Improving a nanobody against a helix-turn-helix protein

The target is a TFIIEalpha/SarR/Rpc3 helix-turn-helix domain-containing protein from Bacillota, and the sequence shown may be just one domain of it. The site is largely helical, with an adjoining loop near the end of the chain.

Target sequence: MLQITLPEYFVQVNNRLPEEAGRVLNALTEHGGMNKEELSLTSKVKRAVLDHVIMQLYALGLINVNTEGKSKICSLTGLGMDFLTIEANNDIEGLG

Starting nanobody: QVQLQESGGGLVQPGGSLRLSCAASGFIIVTVSMSWVRQAPGEGREWVSRINSLKGRKYYADSVKGRFTIARDNVKNTLYLLMDSLKSDDTAVYYCARSTLDDDDLEGFDYWGQGTQVTVSS

The predicted pose of the binder on its target:
């Protein structure tokens, strides 16, 4: 029986995601939803790498990709925000 | 609006310790690379330490390795520098800085705090 909590799973996700995913998530939190071209420029992630990162984040439920006219708009989900602020990923043990 | 505010500096004796804080607002600290950079009187800026986005691999300048510890609190959205075994050569204004690229090139830092003074003297 698998006995991993969602917070524990998110620690694993955090350890497995490429660092470019952080830049993508930052762009979406600072600027809101945007198409892939703008996201590539804003996050400074080249398009080939960006496409892989988007697939990873979408499959994990951390972002949505919605069609608006001819463009696909990437945006952060509520689960994506929870992932970024989860206490289990905190790095303060050596400070106190 | 992105803001960085350092605190925790002060006067300390050689061998002493200080903890610097950098409160961030307008962005989520775990999504970017954060650095500490210092500037001694009459000197240029010297990169001190970096913590990378997400899993947070930590890097240190050789001059501080083993004495300084960088950390972040993602709940408080705050970066820290724990400084131990302080020397007079550590006297400087300490800045926190943000970069969206994971390197220590100061030209790539897009936001800087106003700095906090650390003075190490007997």
């Amino acid at each position: 029986m698998l006995q991993i909590t969602l917070p524990e799973y998110f620690v694993q996700v955090n350890n497995r995601l490429p660092e470019e995913a952080g830049r993508v998530l930052n762009a979406l939190t600072e600027h809101g939803g945007m198409n892939k071209e703008e996201l590539s420029l804003t996050s400074k992630v080249k398009r080939a790498v960006l496409d892989h990162v988007i697939m990873q984040l979408y499959a994990l439920g951390l972002i949505n990709v919605n069609t608006e006219g001819k463009s696909k708009i990437c945006s952060l989900t509520g689960l994506g925000m929870d992932f970024l602020t989860i206490e289990a990923n905190n790095d303060i043990e050596g400070l106190g | 609006q992105v803001q960085l505010q350092e605190s925790g500096g002060g006067l300390v004796q050689p061998g002493g310790s200080l903890r610097l804080s950098c409160a961030a607002s307008g962005f989520i600290i775990v999504t970017v690379s954060m650095s500490w950079v210092r500037q001694a009187p009459g000197e240029g800026r010297e990169w001190v330490s970096r913590i990378n986005s997400l899993k947070g691999r930590k890097y240190y300048a050789d001059s501080v390795k083993g004495r300084f510890t960088i950390a972040r609190d993602n709940v408080k959205n705050t970066l820290y520098l724990l400084m131990d075994s302080l020397k007079s050569d550590d006297t400087a204004v300490y800045y926190c800085a943000r970069s969206t690229l994971d390197d220590d090139d100061l030209e790539g830092f897009d936001y800087w705090g106003q700095g906090t003074q650390v003075t190490v003297s007997s």

Residues are numbered sequentially along each chain, not by an antibody scheme. At the start, the binder's CDR1 lies against target Asn26 and Leu84, CDR2 meets Asn14 and Glu19, and CDR3 reaches Glu30. The binder's framework runs along the target from Glu87 to Leu95.

All structures and binding outcomes here are a computer model's predictions, not measurements. Each step edits the working design, the best so far, and is compared with it.

1. The edit is lysine 55 to histidine in CDR2, where the lysine only grazes target Asn14 and Asn15. By the model, binding is about as likely as before, so Lys55 stays. Histidine rests against target Asn15 and Glu19, but the closer contact brings no clear benefit.

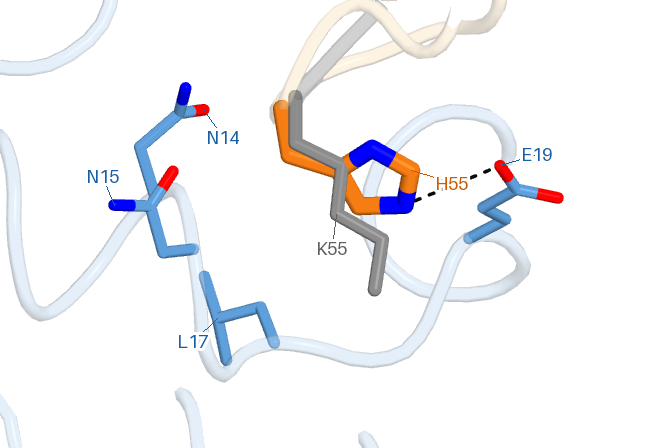
Lysine 55 to histidine, with the old side chain in gray, the new in orange, and target Asn14, Asn15, Leu17 and Glu19 in blue. Dashes in these pictures mark polar contacts in a single prediction; a bond that most other predictions lack is treated as absent in the text.

2. At the same lightly engaged position, this step changes lysine 55 to proline. The model finds the variant less likely to bind, and it is dropped. No reliable complex emerges, perhaps because proline restricts the CDR2 backbone.

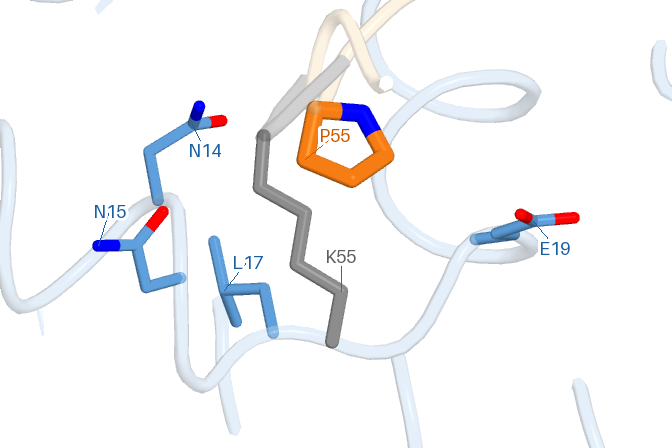
Lysine 55 to proline, beside target Asn14, Asn15, Leu17 and Glu19.

3. Two CDR1 edits come together: isoleucine 28 to histidine and valine 30 to isoleucine. Ile28 touches target Thr29, Met81 and Leu84, and Val30 also meets Leu84. The result is more likely to bind, by the model, and becomes the working design. His28 keeps only Leu84, while Ile30 spans Leu84 and Asn89. Elsewhere, binder Arg72 gains a backbone hydrogen bond to target Asp91, and binder Tyr80 and Leu101 reach target Ile92 and Lys44 respectively. The binder may sit better overall, though neither edit can be credited alone.

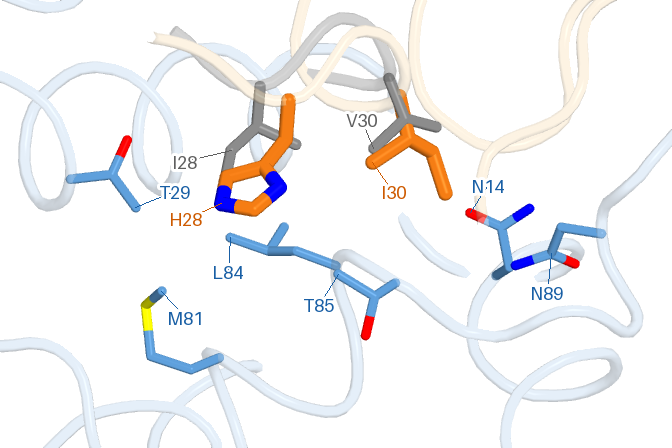
Isoleucine 28 to histidine and valine 30 to isoleucine, near target Thr29, Met81, Leu84 and Asn89.

4. In CDR3, the edit is arginine 98 to asparagine. The arginine forms a salt bridge with target Glu30. Binding becomes less likely in the model, so Arg98 remains. The variant cannot be placed with confidence, plausibly because a short, neutral amide cannot replace the charge pair.

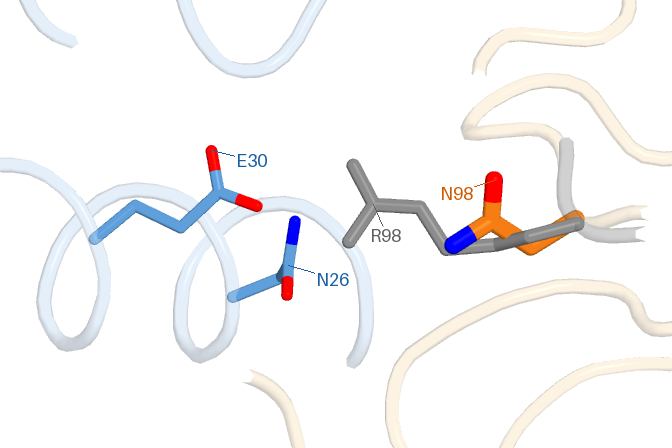
Arginine 98 to asparagine, with target Asn26 and Glu30.

5. This step changes aspartate 103 to threonine, at a CDR3 position with no lasting target contact. The predicted likelihood of binding hardly moves, and the edit is not kept. Threonine finds no partner either. Binder Leu82 and Leu101 lose touch with target Leu95 and Lys44, which suggests those contacts matter little.

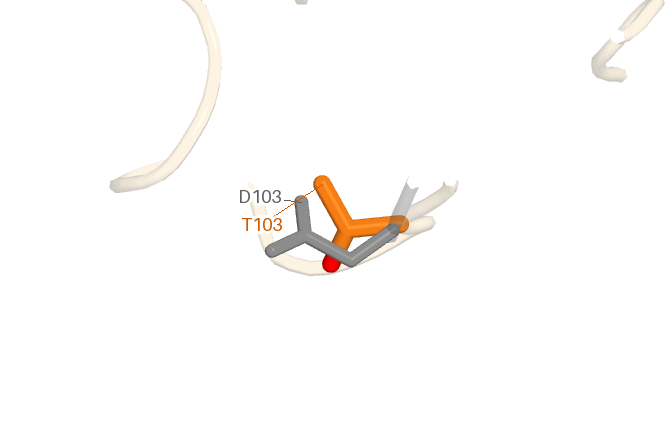
Aspartate 103 to threonine, with no target residue near enough to draw.

6. Next door, the edit is aspartate 102 to lysine. The aspartate sits near target Glu19, another negative charge. The model rates the variant about equally likely to bind, and Asp102 stays. Lysine makes no stable contact, and binder Thr31 leaves target Leu84. Any relief of repulsion seems small or offset.

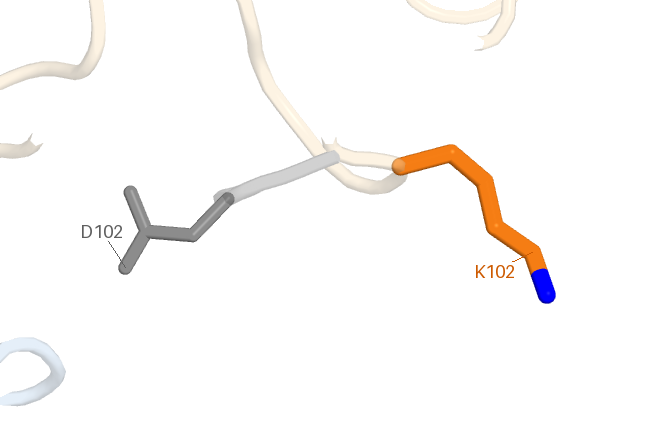
Aspartate 102 to lysine, with the old binder laid onto the new pose and no target residue close enough to show.

7. In CDR2, serine 53 changes to isoleucine. The serine hydrogen-bonds to the backbone of target Glu19. Binding is about as likely, by the model, and the working design stands. Isoleucine lies against target Glu19 and Gly22, and binder Leu54 reaches target Phe83. However, binder Asn52 lets go of Glu19, and binder Val32 of target Asn26, so gains and losses may cancel.

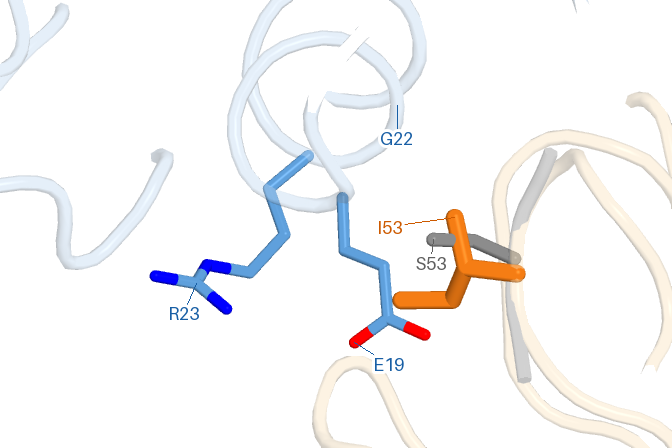
Serine 53 to isoleucine, with target Glu19, Gly22 and Arg23.

8. The edit is threonine 100 to leucine in CDR3, where threonine skims target Arg23, Asn26 and Lys44. The model judges this design more likely to bind, and it is carried forward. Leucine only brushes target Arg23, Asn26 and Thr42, while binder Asn74 loses its hydrogen bond to the backbone of target Asn89. These contacts do not explain the gain.

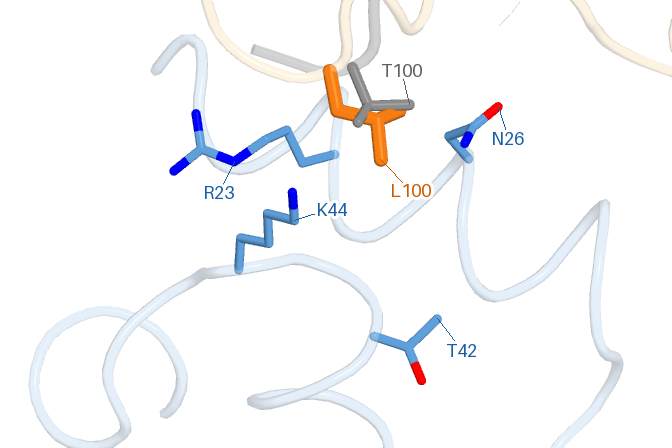
Threonine 100 to leucine, among target Arg23, Asn26, Thr42 and Lys44.

9. This step pairs asparagine 52 to glycine with serine 53 to aspartate. Both original CDR2 residues hydrogen-bond to target Glu19. The pair is far less likely to bind, by the model, and is discarded. No dependable pose is found. Glycine may loosen the loop and aspartate may repel Glu19, but their effects cannot be separated.

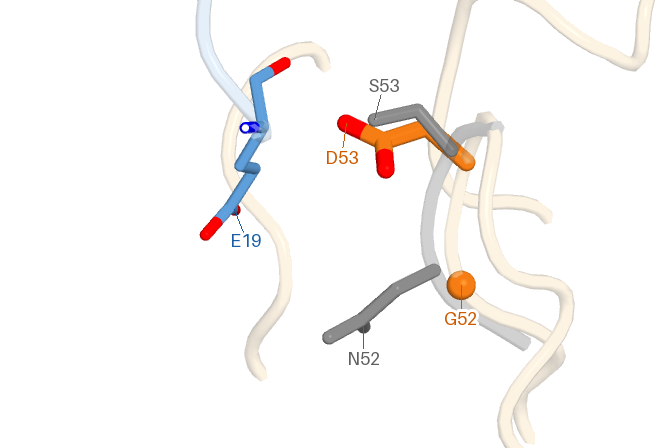
Asparagine 52 to glycine and serine 53 to aspartate, beside target Glu19.

10. In CDR1, threonine 31 changes to histidine. The threonine sits against target Gly22 and Asn26, hydrogen-bonding to the latter. Predicted binding becomes much less likely, and the edit is rejected. The model cannot settle on a complex, perhaps because the ring is too bulky so close to the helix.

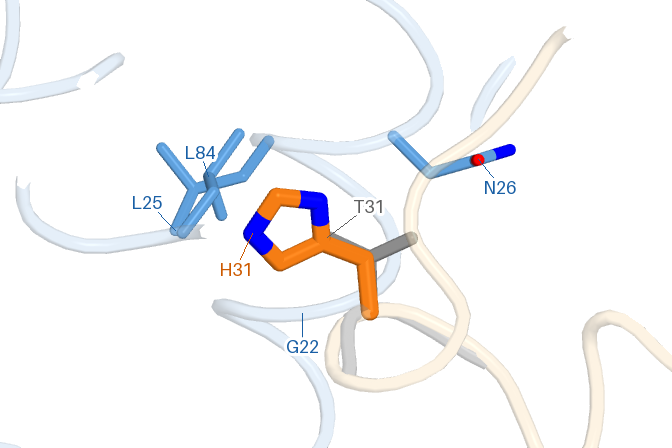
Threonine 31 to histidine, laid onto the earlier design's pose, with target Gly22, Leu25, Asn26 and Leu84.

11. The edit is lysine 55 to threonine. In the working design, this lysine now rests on target Asn15. By the model the variant is far less likely to bind, so lysine is retained. Threonine barely reaches target Asn14 and Asn15, and binder Asn52 and Ser53 lose their hydrogen bonds to Glu19. Binder Thr31 and Asp102 gain contact with target Leu25 and Glu19, apparently too little to make up for a disturbed CDR2.

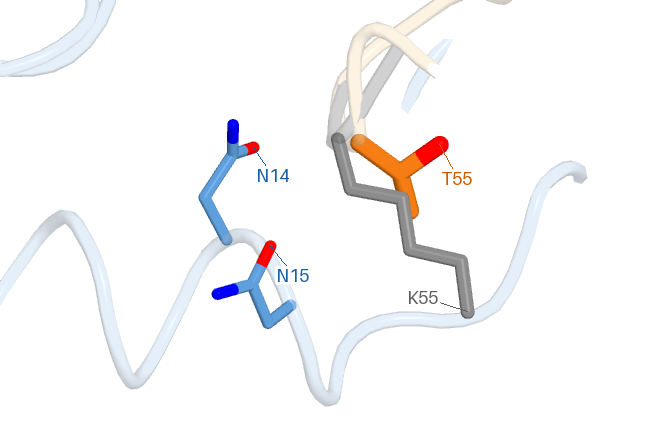
Lysine 55 to threonine, with target Asn14 and Asn15.

12. Lysine 55 to valine is combined with arginine 98 to lysine. The old residues contact target Asn15 and Glu30 respectively. The model makes binding far less likely, and neither edit is kept. Yet valine still touches Asn15, Lys98 still pairs with Glu30, and binder Asn74 regains its bond to target Asn89. The contacts explain neither the drop nor which edit causes it.

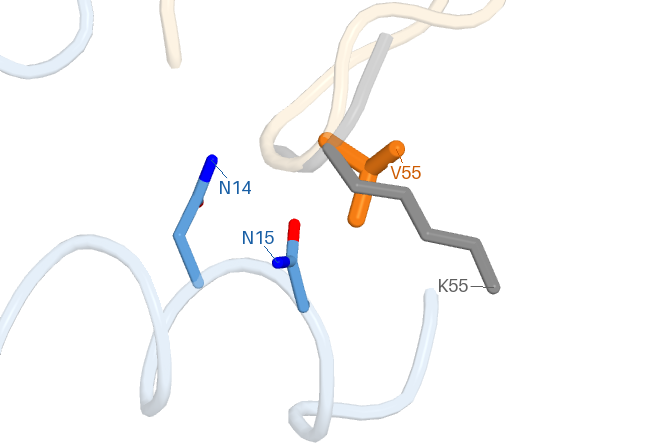
Lysine 55 to valine, with target Asn14 and Asn15.

13. This step changes serine 53 to histidine, replacing the side chain bonded to the backbone of target Glu19. The variant is less likely to bind, by the model, and Ser53 stays. Histidine leans on target Gly22, while binder Thr31 shifts from Gly22 to Leu25 and binder Asn52 loses its packing against Glu19. Binder Asn74 and Val75 gain hydrogen bonds, but the ring probably displaces its neighbours.

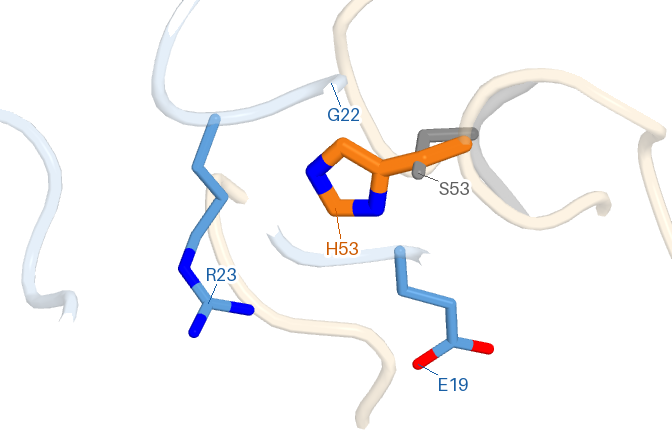
Serine 53 to histidine, with target Glu19, Gly22 and Arg23.

14. The edit is threonine 31 to alanine, at the CDR1 position that touches target Gly22 and hydrogen-bonds to Asn26. Binding is more likely in the model, and Ala31 joins the working design. Alanine still touches both residues, and its backbone hydrogen-bonds to that of target Arg23. A smaller side chain may let the loop approach the helix more closely.

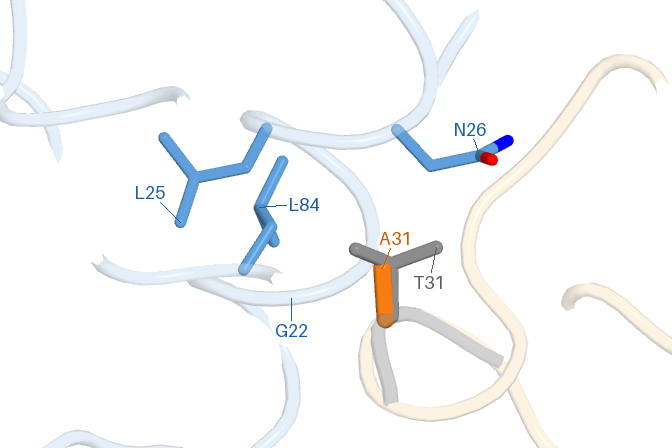
Threonine 31 to alanine, with target Gly22, Leu25, Asn26 and Leu84.

15. In CDR3, aspartate 102 changes to proline. The aspartate remains near target Glu19 and now also forms a salt bridge with Arg23. The model finds the new design more likely to bind, and it is adopted. Proline only grazes Glu19, while binder Leu101 meets target Arg23 and binder His28 meets Thr29. Since lysine also removes the negative charge, without benefit in an earlier design, proline may help by shaping the loop.

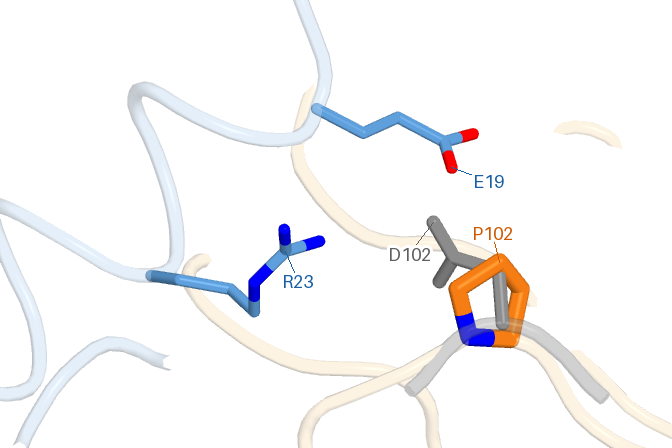
Aspartate 102 to proline, with target Glu19 and Arg23.

16. This step joins lysine 55 to aspartate with leucine 101 to tryptophan. The lysine lies on target Asn15 and the CDR3 leucine on Arg23. Together the edits make binding far less likely, by the model, and both are dropped. Aspartate skims target Asn14 and Asn15, and tryptophan sits on Lys44. Despite new packing by binder Asp73 and Pro102, binder Asn52 and Leu54 lose their hydrogen bonds to target Glu19 and Asn14. An acid near Glu19 may unsettle CDR2, though tryptophan could share the blame.

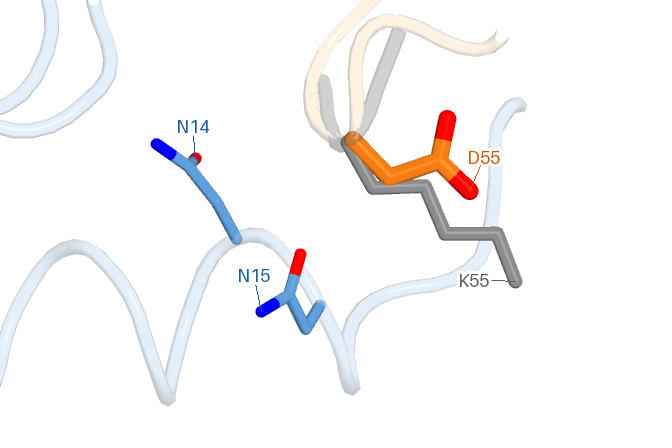
Lysine 55 to aspartate, with target Asn14 and Asn15.

17. Lysine 55 to proline is tried again, now with the lysine resting on target Asn15. The variant is far less likely to bind, by the model, and is set aside. Again there is no trustworthy pose, consistent with CDR2 tolerating proline poorly here.

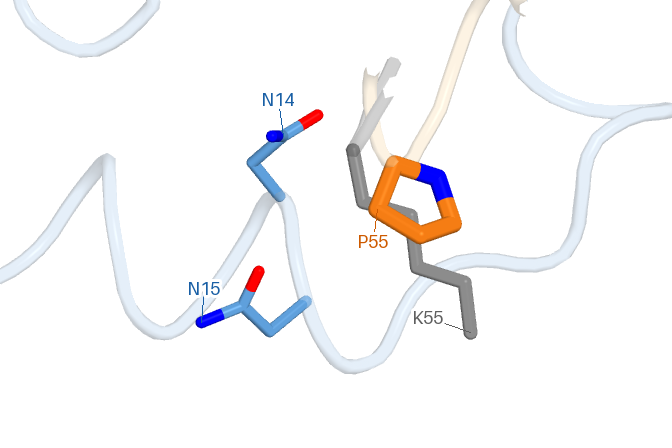
Lysine 55 to proline, with target Asn14 and Asn15.

The best design is the one from step 15, carrying His28, Ile30, Ala31, Leu100 and Pro102. By the model it is far more likely to bind than the starting nanobody, and its interface is predicted with confidence.

Final nanobody: QVQLQESGGGLVQPGGSLRLSCAASGFHIIAVSMSWVRQAPGEGREWVSRINSLKGRKYYADSVKGRFTIARDNVKNTLYLLMDSLKSDDTAVYYCARSLLPDDDLEGFDYWGQGTQVTVSS

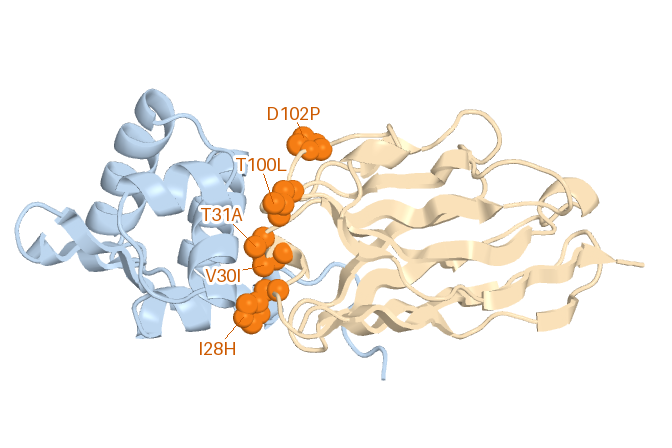
The final complex, with the target in pale blue, the binder in pale orange and the side chains that differ from the start as orange spheres.

For this target, the predictions favor a CDR1 with a small residue at position 31, against target Gly22 and Asn26, and with His28 and Ile30 together at target Leu84. In CDR2 they favor Asn52 and a compact Ser53 beside target Glu19, hydrophobic Leu54 among target Leu17, Ala21 and Phe83, and Lys55 at target Asn15. Only histidine matches that lysine among the replacements tried.

In CDR3 they favor Arg98 paired with target Glu30, leucines at 100 and 101 against target Lys44 and Arg23, and proline at 102. The target's loop from Asn90 to Gly96 is held by binder Lys58, which pairs with Asp91, and by framework residues 71 to 76 and Tyr80, none of them tested by an edit.

The predictions disfavor histidine at binder position 31 or 53, proline or threonine at 55, and asparagine at 98. Aspartate at 53 or 55 and valine at 55 are also suspect, although they appear only in paired edits.